Side-chain chemistry of a nanobody against a Sphingomonas VCBS protein

How can one binder satisfy a surface that is greasy in one place and charged right beside it? Nonpolar groups favor burial, while charges pay for leaving water unless they find a partner. That is the problem posed by this site on a VCBS repeat-containing protein from an unclassified Sphingomonas, and our binder is a 113-residue nanobody. Every structure and binding outcome here is a computed prediction, and none comes from an experiment.

Target sequence: MIPFLAVALSLASLPSVSGDFDHDGKRDTAEVVKAAEGYKLLLRRGAALGKPLTLMSLADPANFYLGTAQSGEFATACGKGFGARGMRCNRPRVTLKGNELAFGFREASDGVAIWKGGRFDLVWLTD

Starting nanobody: QVQLQESGGGLVQAGGSLRLSCAASGNTDSLFRVGWYRQAPGKEREFVAAIGLFDFEFYADSVKGRFTISRDNAKNTVYLQMNSLKPEDTAVYYCASGRGRYWGQGTQVTVSS

The two are predicted to dock like this:
Amino acid sequence: MIPFLAVALSLASLPSVSGDFDHDGKRDTAEVVKAAEGYKLLLRRGAALGKPLTLMSLADPANFYLGTAQSGEFATACGKGFGARGMRCNRPRVTLKGNELAFGFREASDGVAIWKGGRFDLVWLTD
Amino acid sequence: QVQLQESGGGLVQAGGSLRLSCAASGNTDSLFRVGWYRQAPGKEREFVAAIGLFDFEFYADSVKGRFTISRDNAKNTVYLQMNSLKPEDTAVYYCASGRGRYWGQGTQVTVSS
């Protein structure tokens, strides 16, 4: 009897998360996809499914994660003193409503994407 | 300055459980991420689990489903609940923060068959 249930090792899937990232009441989806060179983080707004936004490019998605933010007031990375020496910190703090797209690298930096009238601003919270 | 102190290691039979603690003290205001690493004799140190911003949890594939990380901010303590332990989990376990700037002294976990 040949078993039909061969154990298929699942391939590591690229990160994906859904939520209301632009706070318009419609479900949005963020996902990492392959690009011609490397990868990119795409966001598909529920209000504009045919017009995905490219939020960033990634050379290697290893250790990259997606999630949703908690609400509250947070110091940004530059507000905590991280960043290039001599650079001004134009946004030392942010206020999050909760459920903003969070992203980062498991062993390094964390950020959020904040909807601002037609685009997402990417704000790093840790280095 | 941050000081990290592990506790909770010991000898346990295969299939058993242990709970490790990592207590942080000093200037902890900027600690967003605490991780557990382990090093078995003759091996390089490897990542086990971490808890980060917004309490996101991260696990090495070898421990997913068996280990659970958690944090008590009031006590400045991170916990690693280790269930279904196997002999290959035998190692010195270290907690770390600050992108490797701060390390505890380590706690031995020995899993006998």
């Amino acid at each position: 009897m040949i078993p039909f249930l061969a154990v298929a090792l699942s391939l590591a899937s690229l990160p994906s998360v859904s939520g209301d990232f632009d706070h318009d009441g419609k479900r949005d989806t963020a996902e990492v996809v392959k690009a011609a060179e490397g990868y990119k983080l795409l966001l598909r707004r529920g209000a504009a499914l045919g017009k995905p936004l490219t939020l960033m490019s990634l050379a290697d998605p290893a250790n990259f994660y997606l999630g949703t933010a908690q609400s509250g007031e947070f110091a940004t990375a530059c507000g905590k003193g991280f960043g290039a020496r001599g650079m001004r910190c134009n946004r030392p703090r942010v206020t999050l409503k909760g459920n903003e797209l969070a992203f980062g690298f498991r062993e390094a930096s964390d950020g959020v994407a904040i909807w601002k009238g037609g685009r997402f601003d990417l704000v790093w919270l840790t280095d | 300055q941050v000081q990290l102190q592990e506790s909770g290691g010991g000898l346990v039979q295969a299939g058993g459980s242990l709970r490790l603690s990592c207590a942080a003290s000093g200037n902890t205001d900027s600690l967003f991420r605490v991780g557990w690493y382990r090093q078995a004799p003759g091996k390089e140190r490897e990542f086990v689990a971490a808890i980060g911003l917004f309490d996101f949890e991260f696990y090495a594939d070898s421990v997913k489903g068996r280990f659970t990380i958690s944090r008590d901010n009031a006590k400045n303590t991170v916990y690693l609940q280790m269930n279904s332990l196997k002999p290959e989990d035998t190692a010195v376990y270290y907690c770390a923060s600050g992108r490797g700037r701060y390390w505890g002294q380590g706690t031995q976990v020995t899993v006998s068959s």

Numbering is sequential along each chain, with no antibody scheme applied. At the start, the binder's CDR2 lays L53, F54, F56 and F58 against the target's strands and neighboring loops. F32 and R33 of CDR1, R99 of CDR3, and the framework residues Y37 and F47 also make contact. All substitutions are in the binder, and each mutant is built from and compared with the incumbent, the best design so far.

1. Does F58Q weaken the interaction with the target? Result: Yes, predicted binding is far weaker. In CDR2, F58 rests against the target's Y65 and R106, and with glutamine the binder has no reliable placement. A flexible amide is probably a poor substitute for a flat ring beside an aromatic and an arginine.

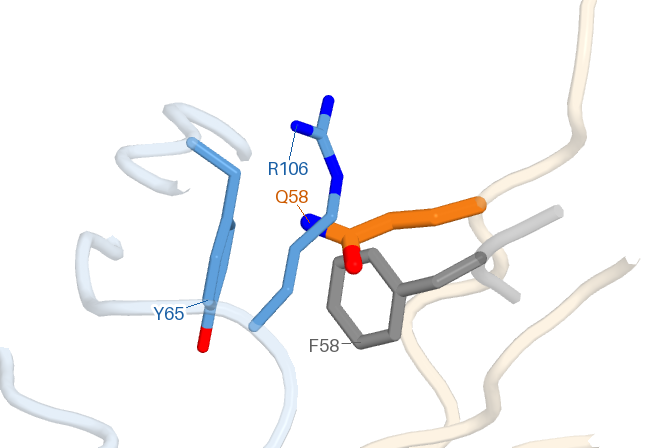
F58Q beside target Y65 and R106, with the old side chain gray, the new one orange and target residues blue. The close-ups each come from a single predicted structure, whose polar contacts are dashed; the text goes by what most predictions agree on, which may be fewer bonds.

2. Which direction does binding move with D55T and R99Q? Result: Sharply downward, the prediction says. D55 in CDR2 only grazes the target's Q70, while R99 touches target A108 and hydrogen-bonds to the backbone of D127. The mutant's position is uncertain, and we cannot divide the blame between the substitutions.

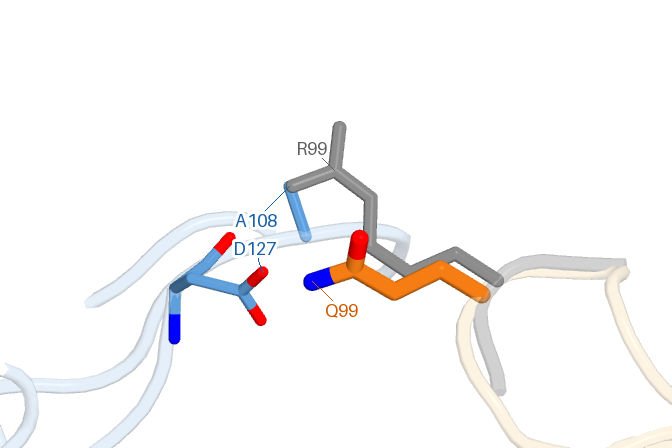
R99Q near target A108 and D127, with the mutant laid onto the earlier design's pose.

3. Would F56R with F58L hurt the binder's grip? Result: Yes, it is expected to weaken. F56 covers the target's Y65, G67 and A102, and F58 adjoins it on Y65. With both rings gone, no trustworthy arrangement emerges. This largely uncharged strand surface may favor flat side chains, though neither substitution is tested alone.

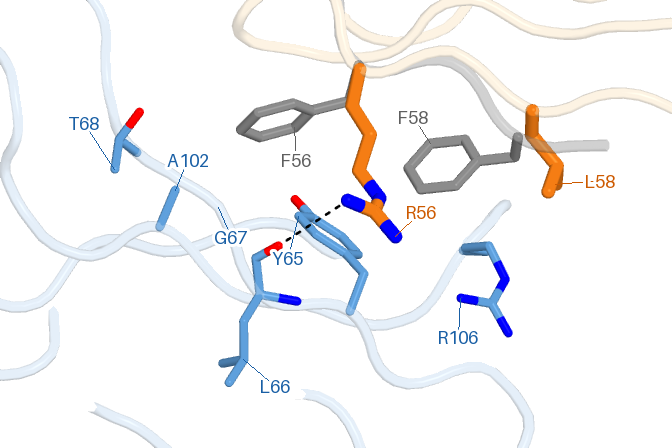
F56R and F58L with target Y65, G67, A102 and R106.

4. Is F54Y with R99H a gain, a loss or a wash? Result: A large predicted loss. F54 of CDR2 sits among the target's A69, Q70, F74, L96, A102, V112 and L125, a mostly hydrophobic pocket. The mutant cannot be docked with confidence. Burying a hydroxyl there could be costly, but R99H may contribute too.

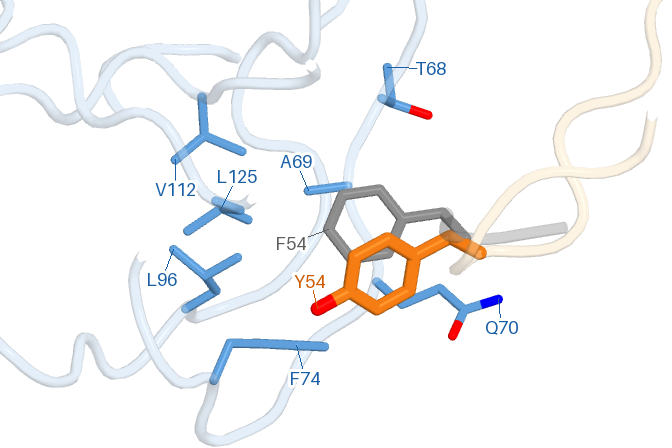
F54Y among target A69, F74, L96, V112 and L125, with the mutant laid onto the earlier design's pose.

5. Do F32Q and R99N leave binding better or worse than the incumbent's? Result: Neither; modelled binding is about equal. F32 lies against the target's K80 and T126, whereas Q32 hydrogen-bonds to K80. N99 gives up target A108 but keeps the bond to the D127 backbone. Elsewhere, the binder's R33 and Y37 release target E107, R33 picks up A108 and S109, and L53 reaches F74. Evidently neither F32 nor R99 is indispensable.

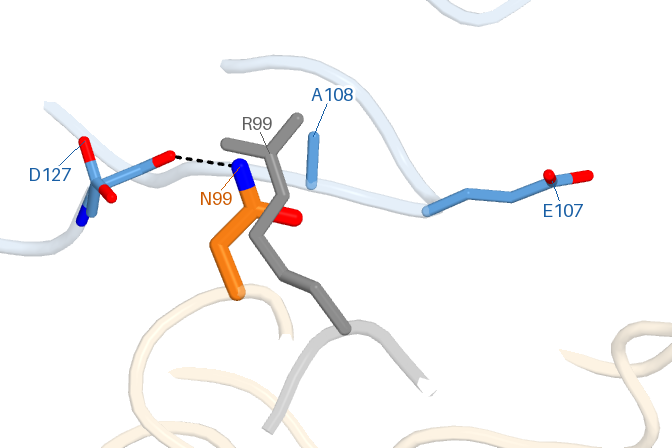
R99N near target E107, A108 and D127.

6. How do F32N and Y59E alter recognition of the target? Result: It is predicted to worsen. The ring that meets target K80 and T126 is removed, and a charge appears at CDR2 position 59, which has no steady contact to begin with. The modelled complex is too uncertain to show what replaces the ring's packing.

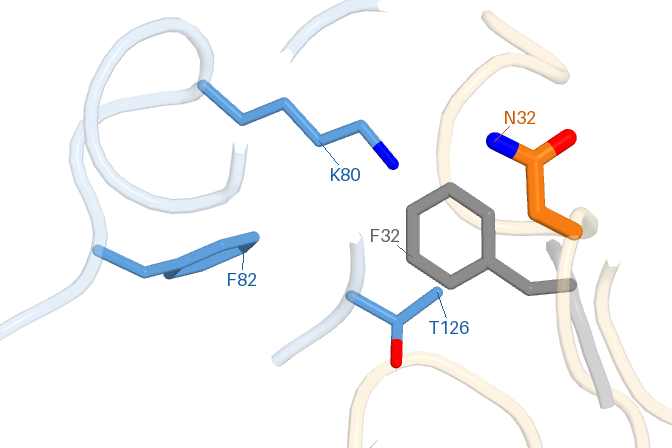
F32N with target K80, F82 and T126.

7. Does F32N alone weaken the interaction? Result: Yes, computed binding falls, so the previous loss does not require Y59E. Again there is no dependable pose. Asparagine is uncharged and shorter than glutamine, so it may give up the packing on target K80 without offering a good polar contact in return.

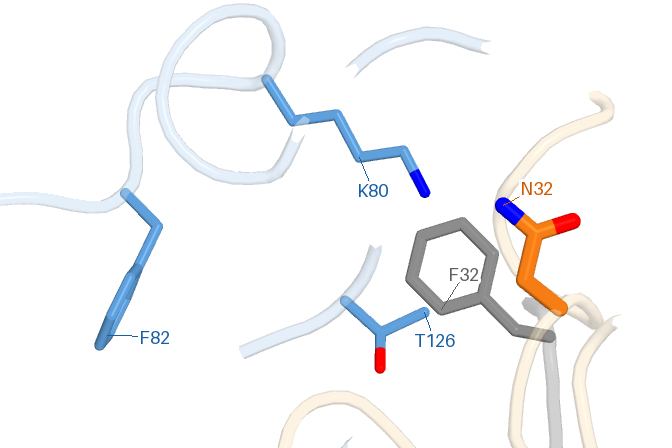
The single substitution F32N near target K80, F82 and T126.

8. Which way does binding move with S30L and F32D? Result: Upward, by prediction. In CDR1, S30 has no lasting contact, but L30 packs against the target's K80 and F82. D32 forms a salt bridge with K80, so that lysine has both a greasy neighbor and a countercharge. The binder's D29 also engages target A75 and K80 and pairs with R93, while R33 and Y37 let go of E107. The substitutions share the credit, and this mutant becomes the incumbent.

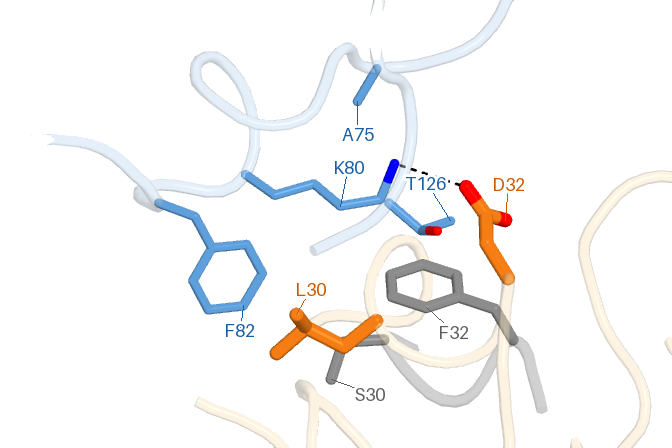
F32D and S30L with target A75, K80, F82 and T126.

9. Would D29F with D32G hurt the grip? Result: Yes, weaker binding is predicted. F29 packs on the target's F74, A75 and R93 but cannot keep the salt bridge to R93. G32 hardly reaches target K80, and L30 slips off F82. The new packing, even with a new bridge from R99 to target D127, apparently fails to repay the loss of CDR1's ion pairs.

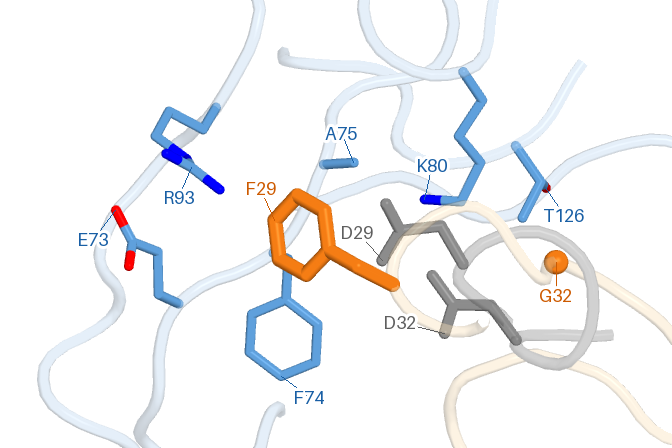
D29F and D32G with target F74, A75, K80, R93 and T126.

10. A quick check on R99K: gain, loss or wash? Result: A predicted wash. In the incumbent, R99 touches the target's A108 and D127, and lysine keeps only D127. The contact with A108 seems to be worth little, and R99 stays for now.

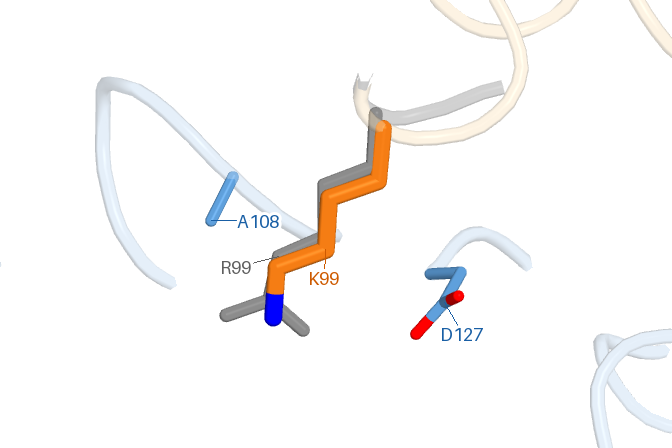
R99K beside target A108 and D127.

11. Does F54L leave the binder better or worse off? Result: Worse, in computed binding. F54 occupies the pocket lined by the target's F74, L96, V112 and L125, and with leucine the binder's placement becomes doubtful. Leucine is also hydrophobic, so the pocket probably asks for the size and shape of the ring as well.

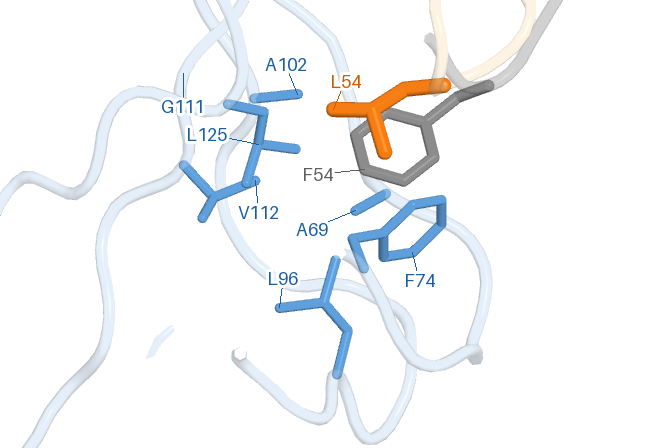
F54L among target A69, F74, L96, A102, V112 and L125.

12. How do R33Q and F58Y alter recognition? Result: Predicted recognition is essentially unchanged. R33 bonds to the backbone of target F105 and R106 and forms a salt bridge with D110. Q33 instead bonds to the backbone of E107 and S109, and to D110. Y58 keeps target R106 but loses Y65, while CDR1 rearranges, bringing D32 near the like charge of target D127. Gains and losses may cancel, and the incumbent stands.

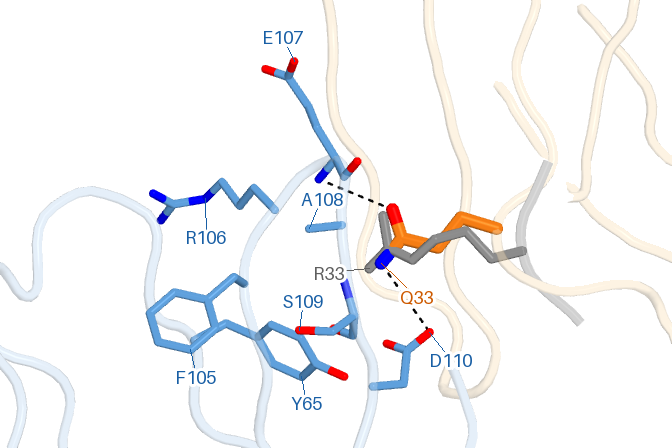
R33Q with target F105, R106, E107, S109 and D110.

13. Does F56V weaken the interaction? Result: Yes, according to the prediction. F56 spreads across the target's Y65, G67 and A102, and the valine mutant finds no convincing position. Glycine and alanine leave a low, flat patch, which a short branched side chain probably cannot cover as a ring does.

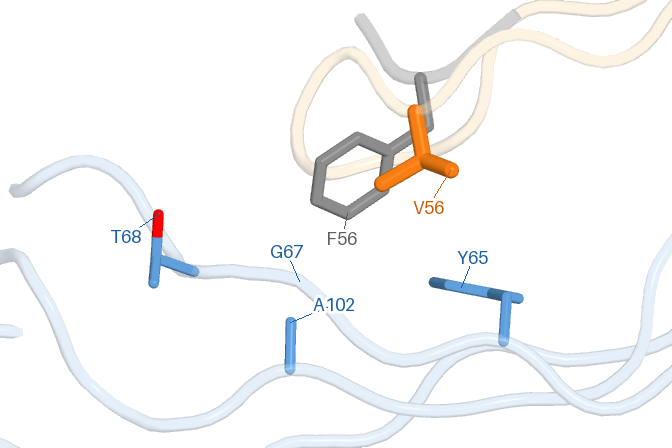
F56V over target Y65, G67, T68 and A102.

14. Which direction does binding take with L53V? Result: Strongly upward in the model. At this CDR2 position, valine keeps leucine's contacts with the target's F74, D110 and L125 and adds a hydrogen bond from its own backbone to D110. Next door, F54 trades target Q70 for L125. The smaller side chain plausibly lets the loop settle closer. This mutant is the new incumbent.

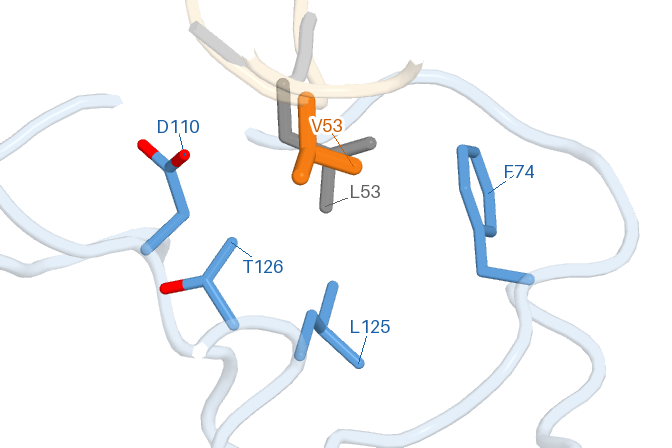
L53V with target F74, D110, L125 and T126.

15. Would L30D with V53L hurt the grip? Result: Yes, a large drop is predicted. D30 loses the leucine's packing on target K80 and F82, and makes no stable contact despite the nearby lysine. L53 loses the backbone bond to target D110, and R33 its bond to the backbone of S109. Undoing L53V likely explains much of the drop, leaving the share of L30D unknown.

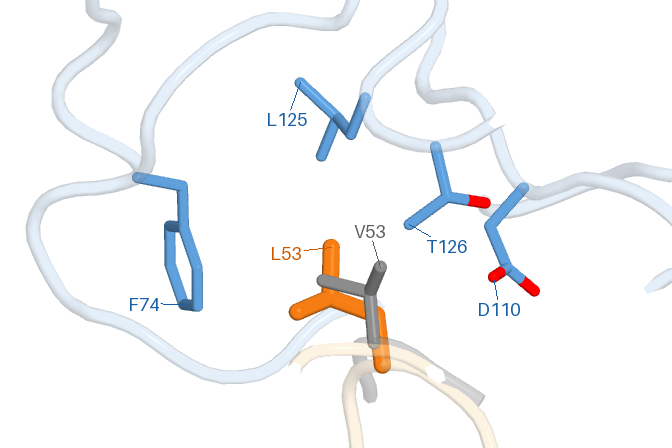
V53L with target F74, D110, L125 and T126.

16. Are F56Y and R99G together a gain, a loss or a wash? Result: A computed gain. In the incumbent, F56 rests on the target's Y65, G67 and T68. Y56 keeps G67 and hydrogen-bonds to the backbone of T68. R99 packs on target D127, which G99 scarcely brushes. The new bond might help, as might a less crowded CDR3. Both substitutions pass into the new incumbent.

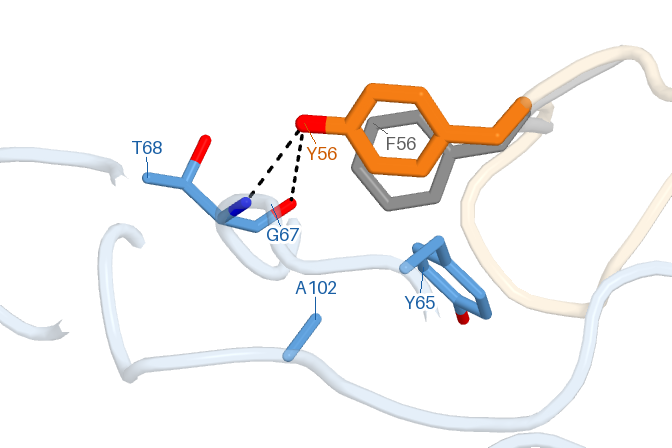
F56Y over target Y65, G67, T68 and A102.

17. Does Y56F leave binding better or worse? Result: Neither; it is predicted to be about equal. F56 gives up the bond to the target's T68 backbone and regains Y65, keeping G67. The hydroxyl thus looks optional, which points to R99G as the likelier source of the preceding gain, although the contacts do not explain why. The incumbent keeps Y56.

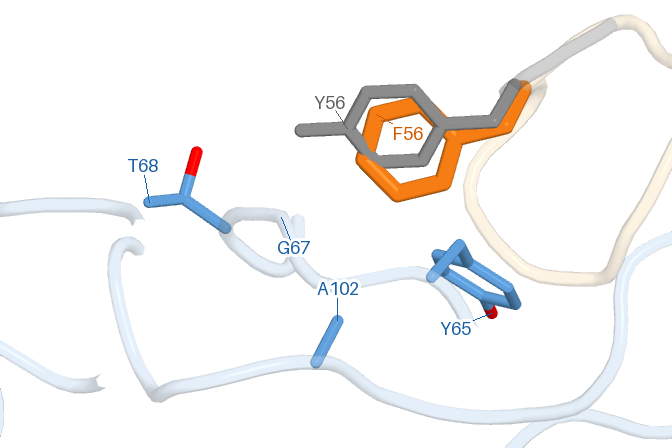
Y56F over target Y65, G67, T68 and A102.

18. How do D32N and V53I alter recognition? Result: Modelled recognition worsens. N32 loses the salt bridge and only skims target K80, from which L30 also withdraws. I53 keeps the backbone bond to target D110 and adds T126, but F54 loses V112. The missing charge is a plausible cause, given asparagine's earlier showing here, though isoleucine's extra bulk may matter too.

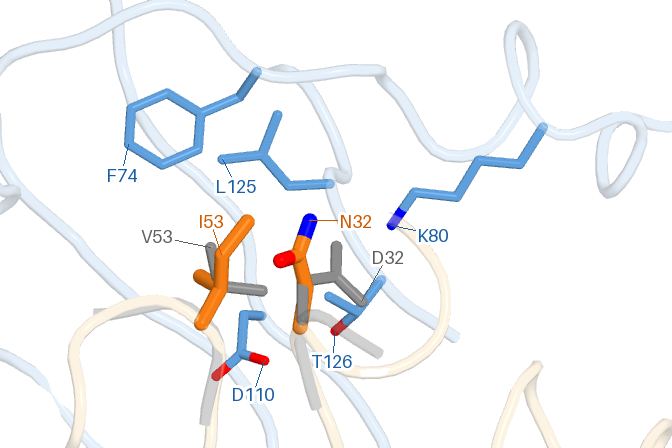
V53I and D32N with target F74, K80, D110, L125 and T126.

19. Does R33H with Y56F weaken the interaction? Result: Yes, predicted binding declines. H33 hydrogen-bonds to target D110 and the backbone of R106 and A108, but lacks arginine's salt bridge and its bonds to F105 and S109. F56 exchanges the bond to target T68 for packing on Y65 and A102. Since Y56F alone is neutral, R33H is the likely cause. Glutamine is tolerated in an earlier pairing, so charge may matter less than the disturbance to CDR1, where D29 loses target R93 and L30 loses K80.

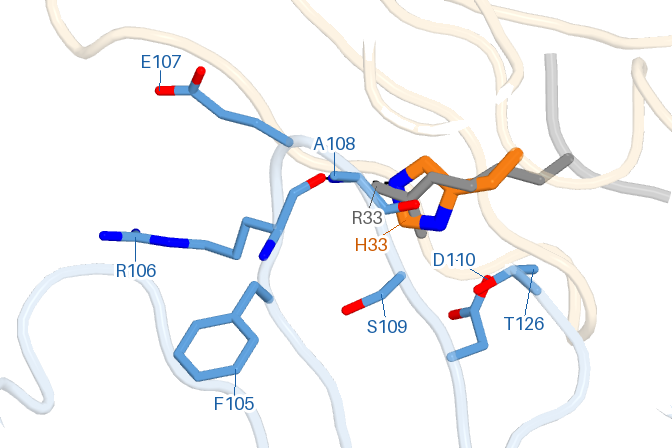
R33H with target F105, R106, A108, S109, D110 and T126.

The best design overall is mutant 16, carrying S30L, F32D, L53V, F56Y and R99G. It is predicted to bind far better than the starting nanobody, with a confidently modelled interface.

Final nanobody: QVQLQESGGGLVQAGGSLRLSCAASGNTDLLDRVGWYRQAPGKEREFVAAIGVFDYEFYADSVKGRFTISRDNAKNTVYLQMNSLKPEDTAVYYCASGGGRYWGQGTQVTVSS

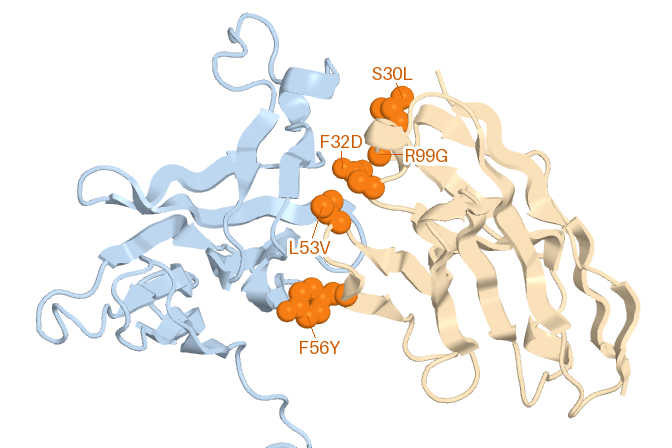
The whole final complex, with the target pale blue, the binder pale orange and side chains that differ from the start as orange spheres.

So what does this target want? In CDR2, the predictions favor phenylalanine at 54 for the pocket around target F74, L96, V112 and L125, and a compact valine at 53, whose backbone bonds to target D110. They favor aromatic rings at 56 and 58, over the target's G67, Y65 and R106, with tyrosine and phenylalanine about equal at 56.

In CDR1, they favor aspartates at 29 and 32 facing target R93 and K80, leucine at 30 against K80 and F82, and arginine at 33 to engage D110 and the nearby backbone. Much of that evidence comes from paired substitutions. In CDR3, glycine suffices at 99, while the binder's R101, never varied here, packs on target F82 and pairs with D127.

The predictions argue against removing the CDR2 rings, returning to leucine at 53, or placing asparagine at 32, and less directly against histidine at 33. They favor close-fitting hydrophobic and aromatic side chains on the target's nonpolar surface, with matched charges around it.